The target was a tail fiber protein from an unclassified Caudoviricetes phage.

Target sequence: MIEKLMIGVRSLPRKTAEIATKVNEIIDSLGSSNILGGYANYINGNVTPISIPANTETKLTLDASTGVIVDELPDGVTNIWDSTTSQFDFSELAIGDRVRVRVDASISNTGFDESYKMDLVVGVGSAGEFALPLAAGNRLFSGTSPISRYNGFYIGSQALIDNPAEIRIETTDTASAFLIDLYVEVDRKSA

Starting minibinder: KVRFYRNDGDDDIVEFEVDEDDAERMMQFMRPRSFVDAQGRRVRLFWPPNPGPAPRDFYYYYEDD

Computed backbone of the complex, before any changes:
């Protein structure tokens, strides 16, 4: 702990030693600086579209079998996505940390002028479960509509840390979709 | 010639034609993936080779038999 020094004229020699001690503490703390920002990238190996019944919230999956980059995450964060459960794992994060996600997906439908919304549902399985918006669109064409959206949020409560999160989609018409790629940036508030 | 499509923003799809040599060149740099869409058509989807924070442009075409 570094505290401000109080300086009095009668104590100058002792204050010089205290100053040197505090300078050394500052030097030591600077030598232990941590990397606070970084990213991960998860590339879906499964591009078989899943069926999305009209007006039915549906979970999307990403098995990350095509590629994973996690060695660029900040200190103290080893992974952010569980490929087995297809859920985000924020348990290594802390309140005040920021997360930005570029979600890439392909949506396909047969209707015209249809809409979709894609949410990050956090706190899954807890009383604090709720949805954060990731992406939305209101002009899906008949056929294939690939999308790419970049959005951010912060870790505002313990429920986000203690419980998994997942990506869910809802469309106004029967559709099919799959996740292509997740690019996740993590910025730590502190080490 | 190959008829390509790309997203032009989230809600718009733009159609364009690419000759076969240019299509092959694009395929060398943009790793394609194949799937069947909701209309039962075979789609070949591809995108820029490097990841990044900015939203991506995606390209695709329908594979003929």
């Amino acid at each position: 702990m570094i505290e401000k020094l109080m300086i009095g004229v009668r104590s100058l020699p002792r204050k010089t030693a205290e100053i040197a001690t505090k300078v050394n503490e500052i030097i030591d703390s600077l030598g232990s600086s941590n990397i606070l920002g970084g990213y991960a990238n998860y590339i879906n190996g499964n591009v078989t579209p899943i069926s999305i019944p009209a007006n039915t919230e549906t979970k999307l999956t990403l098995d990350a079998s095509t590629g994973v980059i996690v060695d660029e995450l900040p200190d103290g964060v080893t992974n952010i996505w569980d490929s087995t459960t297809s859920q985000f794992d924020f348990s290594e994060l802390a309140i005040g940390d920021r997360v930005r996600v570029r979600v890439d997906a392909s949506i396909s439908n047969t209707g015209f002028d249809e809409s979709y919304k894609m949410d990050l549902v956090v706190g899954v399985g807890s009383a604090g479960e709720f949805a954060l918006p990731l992406a939305a669109g209101n002009r899906l064409f008949s056929g294939t509509s690939p999308i790419s959206r970049y959005n951010g949020f912060y870790i505002g409560s313990q429920a986000l840390i203690d419980n998994p999160a997942e990506i869910r989609i809802e469309t106004t018409d029967t559709a099919s979709a799959f996740l292509i790629d997740l690019y996740v940036e993590v910025d730590r508030k502190s080490a | 010639k190959v008829r390509f499509y790309r997203n032009d923003g989230d809600d718009d799809i733009v159609e364009f034609e690419v000759d076969e040599d240019d299509a092959e060149r694009m395929m060398q740099f943009m790793r394609p993936r194949s799937f069947v869409d909701a209309q039962g058509r075979r789609v070949r989807l591809f995108w820029p080779p490097n990841p990044g924070p900015a939203p991506r442009d995606f390209y695709y075409y329908y594979e003929d038999d």

All structures and binding effects here were computed, not measured, so however plausible they sound, they remain predictions.

The first variant was R31K/F35M/Y60K. Binder R31 had grazed target T66, F35 had rested on target P49 and F178, and Y60 had covered target T144 and P146, hydrogen-bonding to the T144 backbone. Predicted affinity fell, and the starting sequence remained the working design. No reliable pose emerged, though losing two aromatic rings from the interface was a plausible cause.

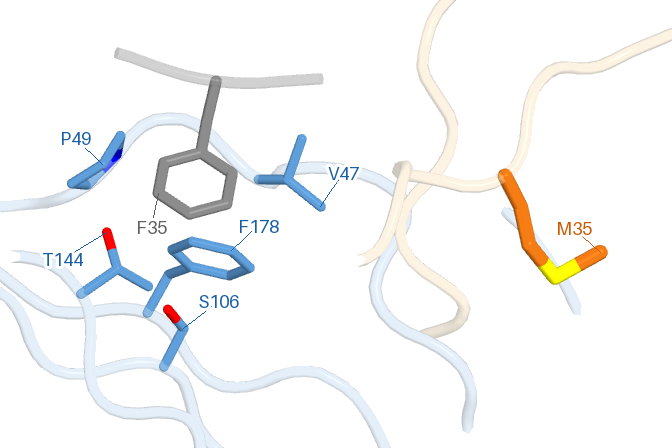
F35M overlaid on the earlier pose near target P49, T144 and F178, with the old side chain gray, the new one orange and target residues blue. Each close-up shows one of several predicted models, with close polar atoms joined by dashes; a bond that most other predictions lack is treated as absent in the text.

M27P/A38E changed binder M27, a helix residue without lasting target contact, and A38, which sat against target S108 and N109. The pair was predicted to impair binding. The binder's placement became uncertain, perhaps because proline disrupted the helix.

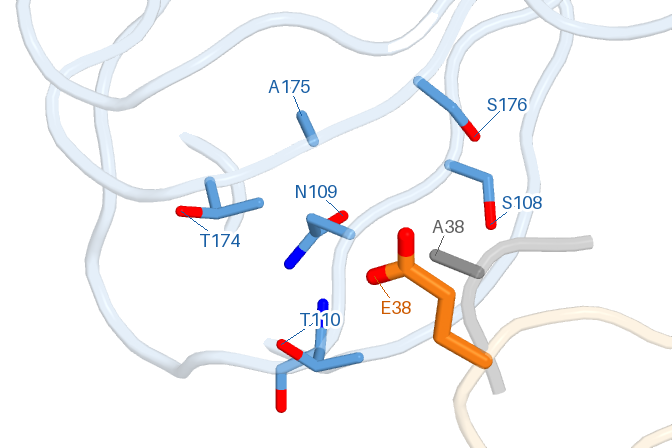
A38E beside target S108, N109 and T110.

In D10A/D11E/Y62W, the original residues had only brushed the target: D10 at its R149, D11 at G137, R139 and F141, and Y62 at G143 and T144. The modelled interaction got weaker. With no dependable pose, it was unclear why such marginal positions mattered.

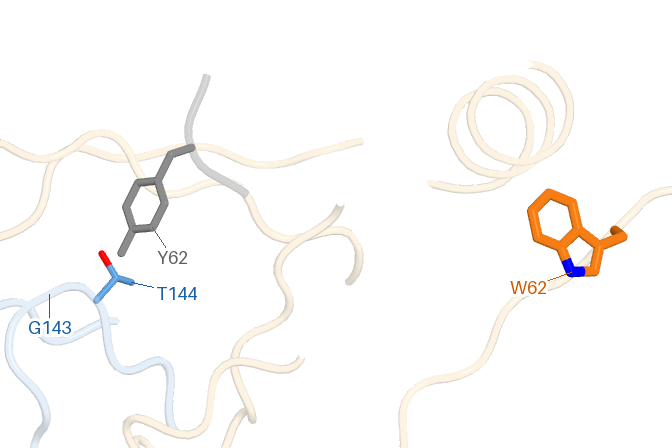
Y62W overlaid on the earlier pose, with target G143 and T144.

D10L/P53F/F58Y altered binder D10 near target R149, P53 against target Y150 and Y183, and F58 amid target D104, P146, S148 and I180. Predicted affinity was lower, and the complex was poorly defined. Phenylalanine may have loosened the proline-rich loop, or the added hydroxyl at 58 may have lacked room.

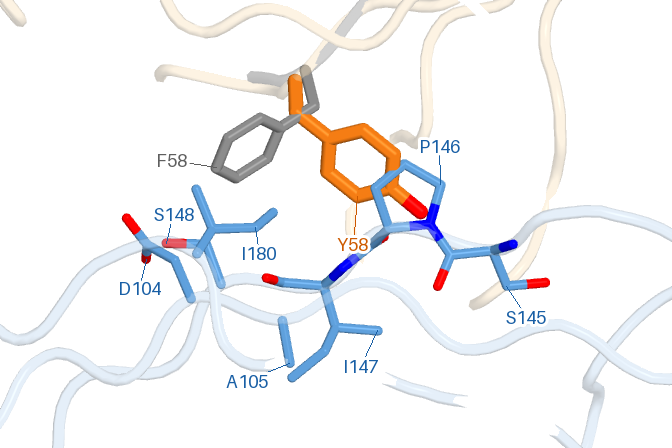
F58Y overlaid on the earlier pose among target D104, P146, S148 and I180.

Next came D37E/R56K/Y60E. Binder D37 and Y60 had both hydrogen-bonded to target T144. Binder R56 had formed salt bridges with target D104 and D181 and a backbone hydrogen bond to S148, while lying against the like-charged R102. The combination was predicted to impair binding and gave no trustworthy pose. Lysine kept the charge but lacked arginine's flat, multi-pronged head, and glutamate probably covered target P146 less well than tyrosine.

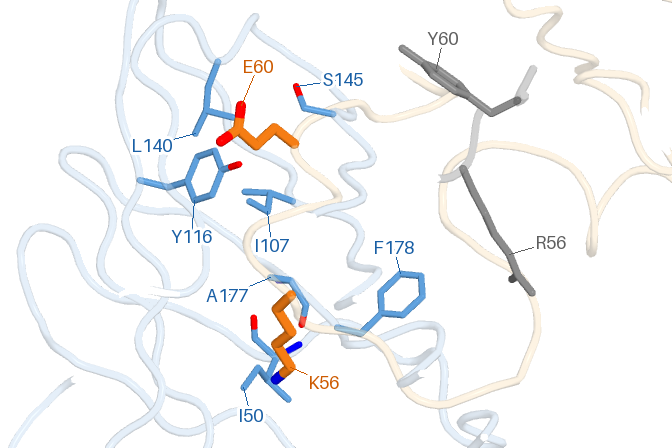
R56K and Y60E overlaid on the earlier pose, with target residues including L140, S145 and F178.

R33Y/A38R/G52E replaced binder R33, which touched target V47 and hydrogen-bonded to N44 and T66; A38, beside target S108 and N109; and G52, whose backbone bonded to target R102. Predicted affinity fell. The binder found no clear position, possibly because its loop needed a backbone shape that glycine adopts most easily.

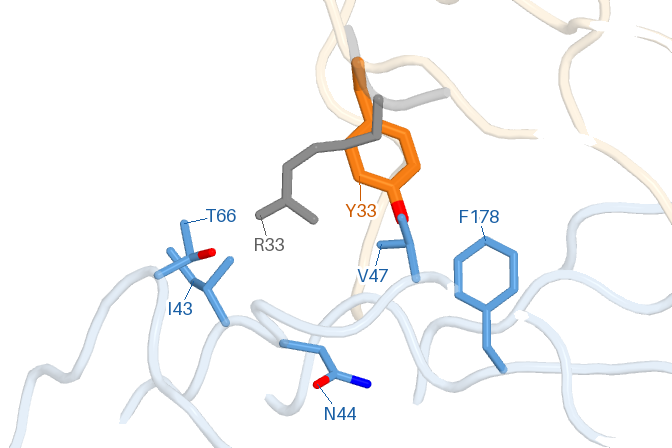
R33Y overlaid on the earlier pose near target N44, V47 and T66.

In N7M/F29G/N50D, binder N7 had just reached target P146, while F29 and N50 had no consistent partners. The modelled interaction got stronger, and this became the working design. M7 lay against target F141, S145 and P146, and D50 approached target R102. Binder F35 and P51 picked up target T144 and Y39 respectively, although binder D37 lost its hydrogen bond. Methionine covering a hydrophobic patch was the likeliest explanation, perhaps helped by the new acid near an arginine.

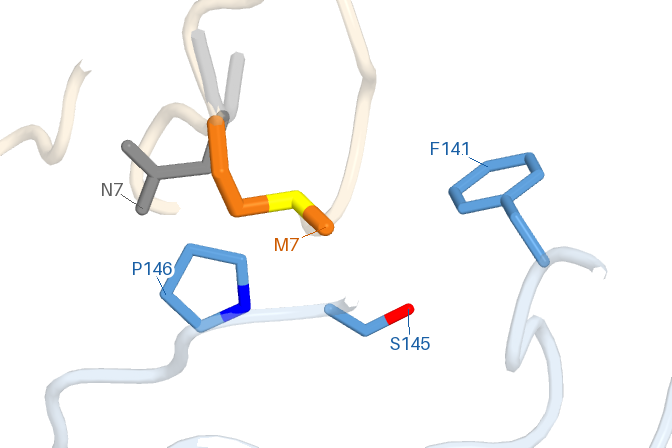
N7M with target F141, S145 and P146.

R33L/A38E/P51L changed binder R33 on target V47, A38 on target S108 and N109, and P51 on target Y39, N41 and Y183. Predicted affinity fell sharply, leaving no reliable pose. One suspect was the loss of a rigid proline that fitted against tyrosine rings.

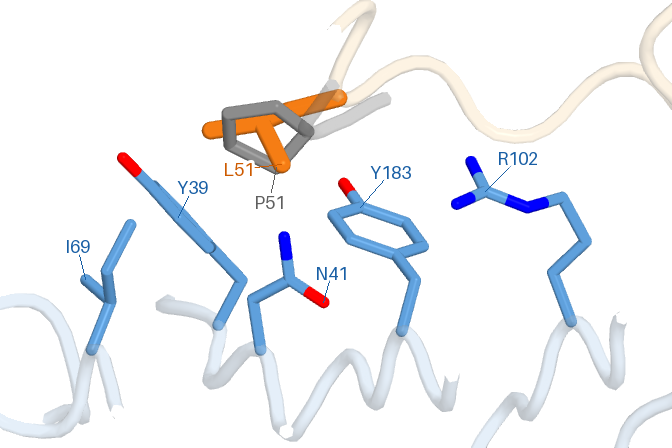
P51L near target Y39, N41 and Y183.

I13F/P53S/A54R involved binder I13 on target F141, P53 on target Y150 and Y183, and A54 at the edge of target R102. The modelled interaction got much weaker, and the docking was uncertain. Serine probably sacrificed proline's stiffness and ring contact, and the new arginine may have been repelled by R102.

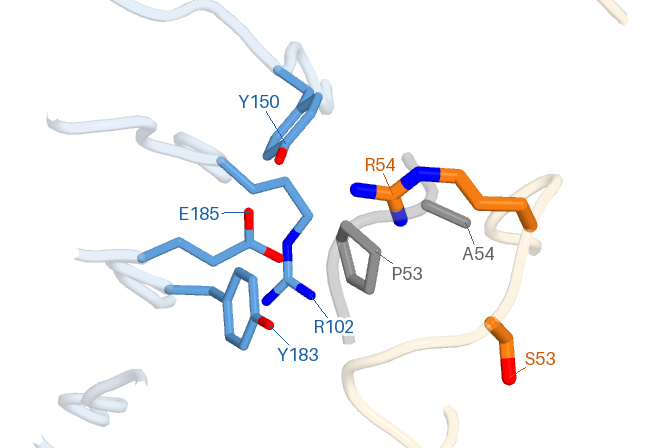
P53S and A54R overlaid on the earlier pose, with target R102, Y150 and Y183.

In F35M/D50G/R56H, binder F35 had covered target V47, P49, T144 and F178, D50 had grazed target R102, and R56 had paired with target D104 and D181. Predicted affinity was lower. No pose could be trusted, but each mutation plausibly removed something useful: an aromatic face, an acid near R102 and a long, positive side chain.

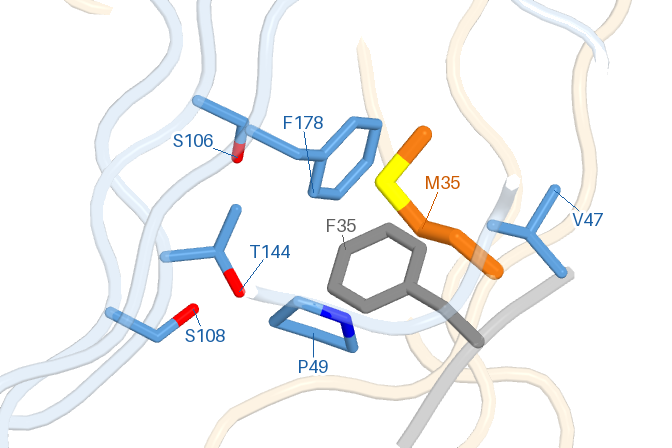
F35M among target V47, P49, T144 and F178.

R41G/Y62W replaced binder R41, which skimmed target G143, and Y62, now hydrogen-bonded to the backbone of target T144. It was predicted to impair binding severely, with no well-defined complex. Glycine may have destabilized its strand, and tryptophan lacked the hydroxyl that probably made that bond.

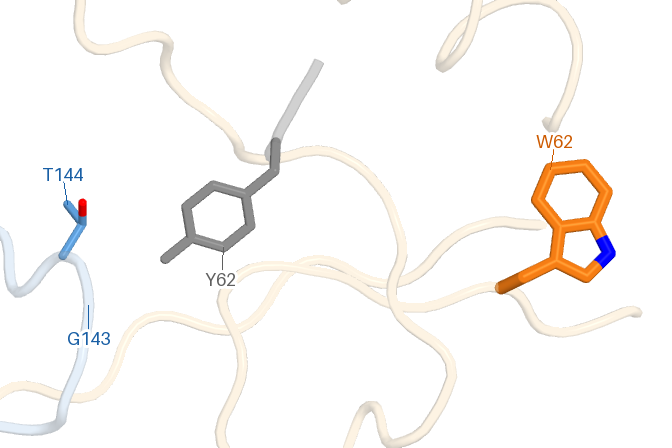
Y62W overlaid on the earlier pose beside target G143 and T144.

P48D/A54E changed two loop residues: binder P48 had no regular partner, and A54 lightly touched target R102. Predicted affinity rose, and both mutations entered the working design. Neither acid made a firm contact, though binder R31 reached target I43 and binder D37 regained its bond to target T144. The contacts explained little, but longer-range attraction to R102 may have contributed.

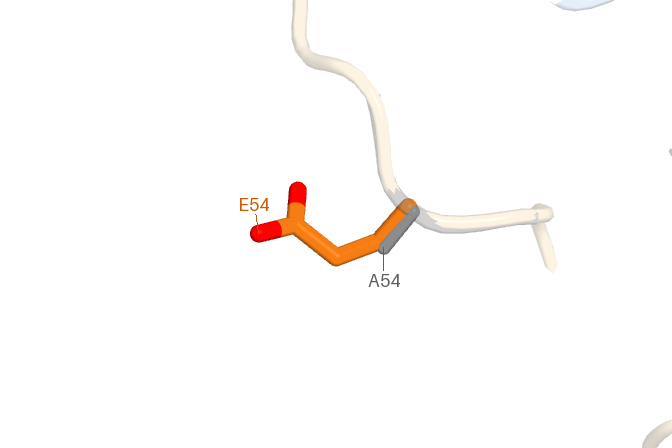
A54E, with no target residue close enough to be drawn.

In I13L/R33L, binder I13 had leaned on target F141, and R33 had touched target V47 while hydrogen-bonding to N44 and T66. Predicted affinity was much higher, making this the working design. L13 stayed on F141, L33 settled against target F178 and I180, and the backbone of binder G9 bonded to target R149. Leucine at 33 seemingly traded exposed polar bonds for hydrophobic burial. Its earlier poor showing may therefore have reflected its companions, A38E and P51L, or the different background.

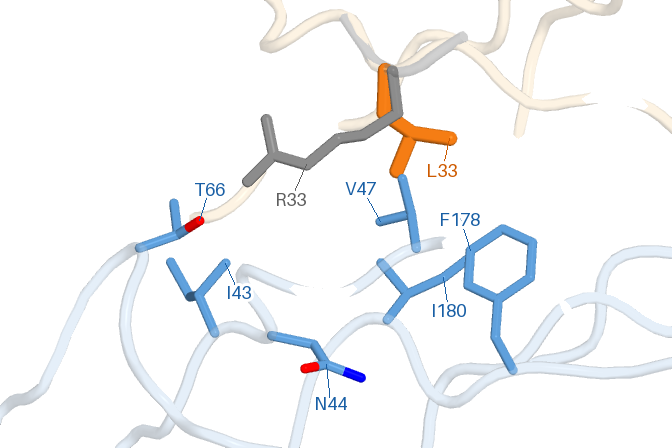
R33L with target V47, T66, F178 and I180.

F4M/R25E/A38I changed binder F4 and R25, neither in sustained contact with the target, and A38, against target S108 and N109. It was predicted to improve binding and became the working design. I38 kept those neighbours, reached target T174 and A175, and made a backbone hydrogen bond to S108, while binder D37 again lost its bond. The larger side chain probably filled spare room, although indirect effects of M4 and E25 remained possible.

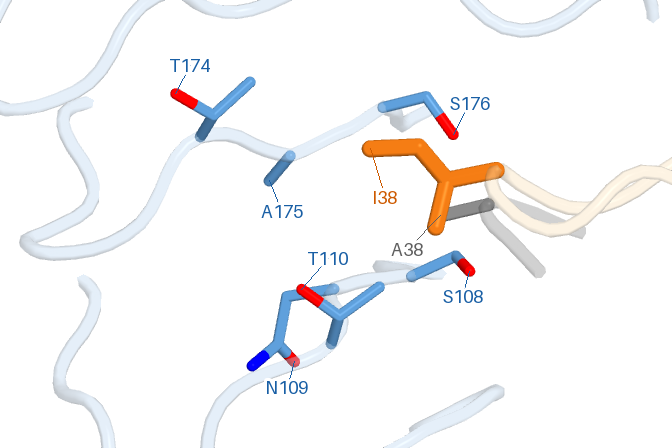
A38I among target S108, N109, T174 and A175.

D11G/P32E/I38E replaced binder D11, now salt-bridged to target R149; P32, which had no stable partner; and I38, nestled against target S108, N109, T174 and A175. The modelled interaction got weaker. E38 hydrogen-bonded to target S176 but left T174, G11 lost the salt bridge, and binder W47 and Q39 lost hold of target I43 and T110. Those losses apparently outweighed renewed salt bridges from binder R56 to target D104 and D181.

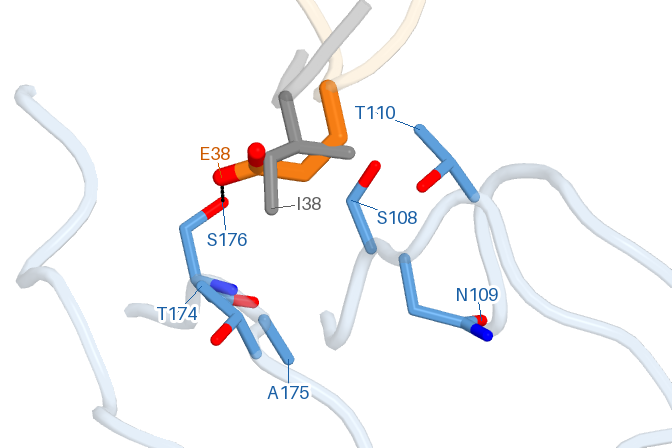
I38E with target S108, N109, T174 and S176.

D12N/Q28P/I38E altered binder D12, at the fringe of target R139; Q28, without persistent contacts; and I38 beside target S108 and T174. Predicted affinity was essentially unchanged, so the working design stayed. N12 and P28 made no lasting contacts, while E38 touched target T110 and bonded to S176. That polar bond may have roughly compensated for isoleucine's packing.

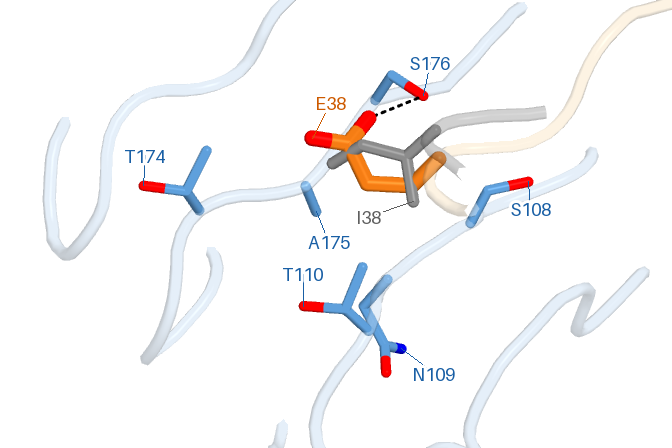
I38E near target N109, T110, A175 and S176.

In D11G/V14T/I38E, binder D11 had paired with target R149, V14 had no regular target contact, and I38 had lain between target S108 and A175. Predicted affinity fell. E38 again bonded to target S176 and binder R56 recovered its salt bridges, but the R149 pairing disappeared and binder L33, W47 and F58 lost some packing. Both D11G variants fared worse, suggesting that the aspartate mattered.

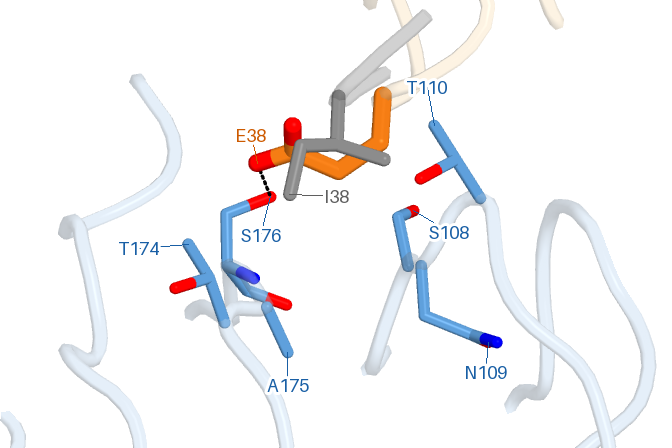
I38E beside target S108, A175 and S176.

S34V/I38E changed binder S34, which brushed target V47, and I38, against target S108, N109, T174 and A175. The pair was predicted to impair binding. V34 gained nothing, E38 bonded to target S176, and binder M7 slipped off target F141. The cause was unclear, but I38E had never accompanied a gain, even with D11 intact.

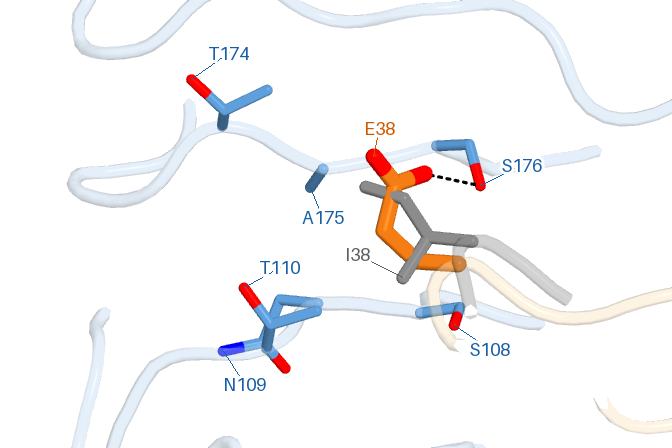
I38E among target S108, N109, T110 and S176.

The best design overall, with much higher predicted affinity than the start, carried F4M/N7M/I13L/R25E/F29G/R33L/A38I/P48D/N50D/A54E.

Its sequence: KVRMYRMDGDDDLVEFEVDEDDAEEMMQGMRPLSFVDIQGRRVRLFWDPDPGPEPRDFYYYYEDD

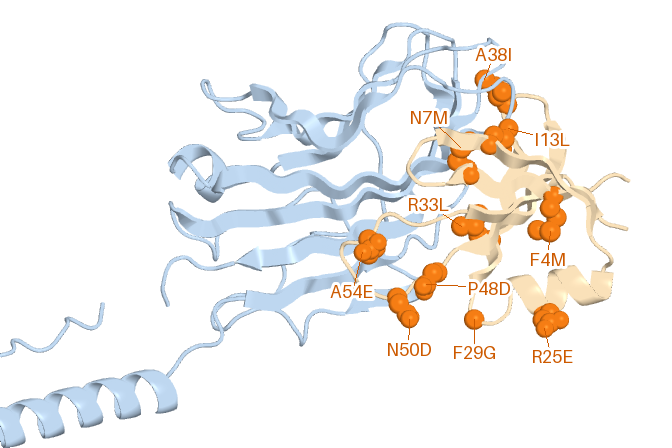
The final complex, with the target pale blue, the binder pale orange and the mutated side chains as orange spheres.

Mutations always came in groups, so no single position was tested cleanly. Overall, the predictions favored hydrophobic coverage of the target's strands: binder M7 and L13 around target F141, L33 and F35 on target F178, and I38 beside target S108 and A175. Aromatic binder residues completed that surface, with W47 on target I43 and I180, F58 and Y60 on target P146, and Y60 and Y62 hydrogen-bonding to the backbone of target T144.

They also favored keeping the binder's P51, G52 and P53 loop against target Y39, R102, Y150 and Y183, and retaining binder R56, although its salt bridges came and went. Acids suited binder position 11, opposite target R149, and positions 50 and 54, near target R102. The changes to avoid, on these predictions, were replacing the interface prolines or aromatics, putting positive charge at binder position 54, and introducing glycine at strand positions 11 or 41. Glutamate at binder position 38 offered no predicted advantage over isoleucine.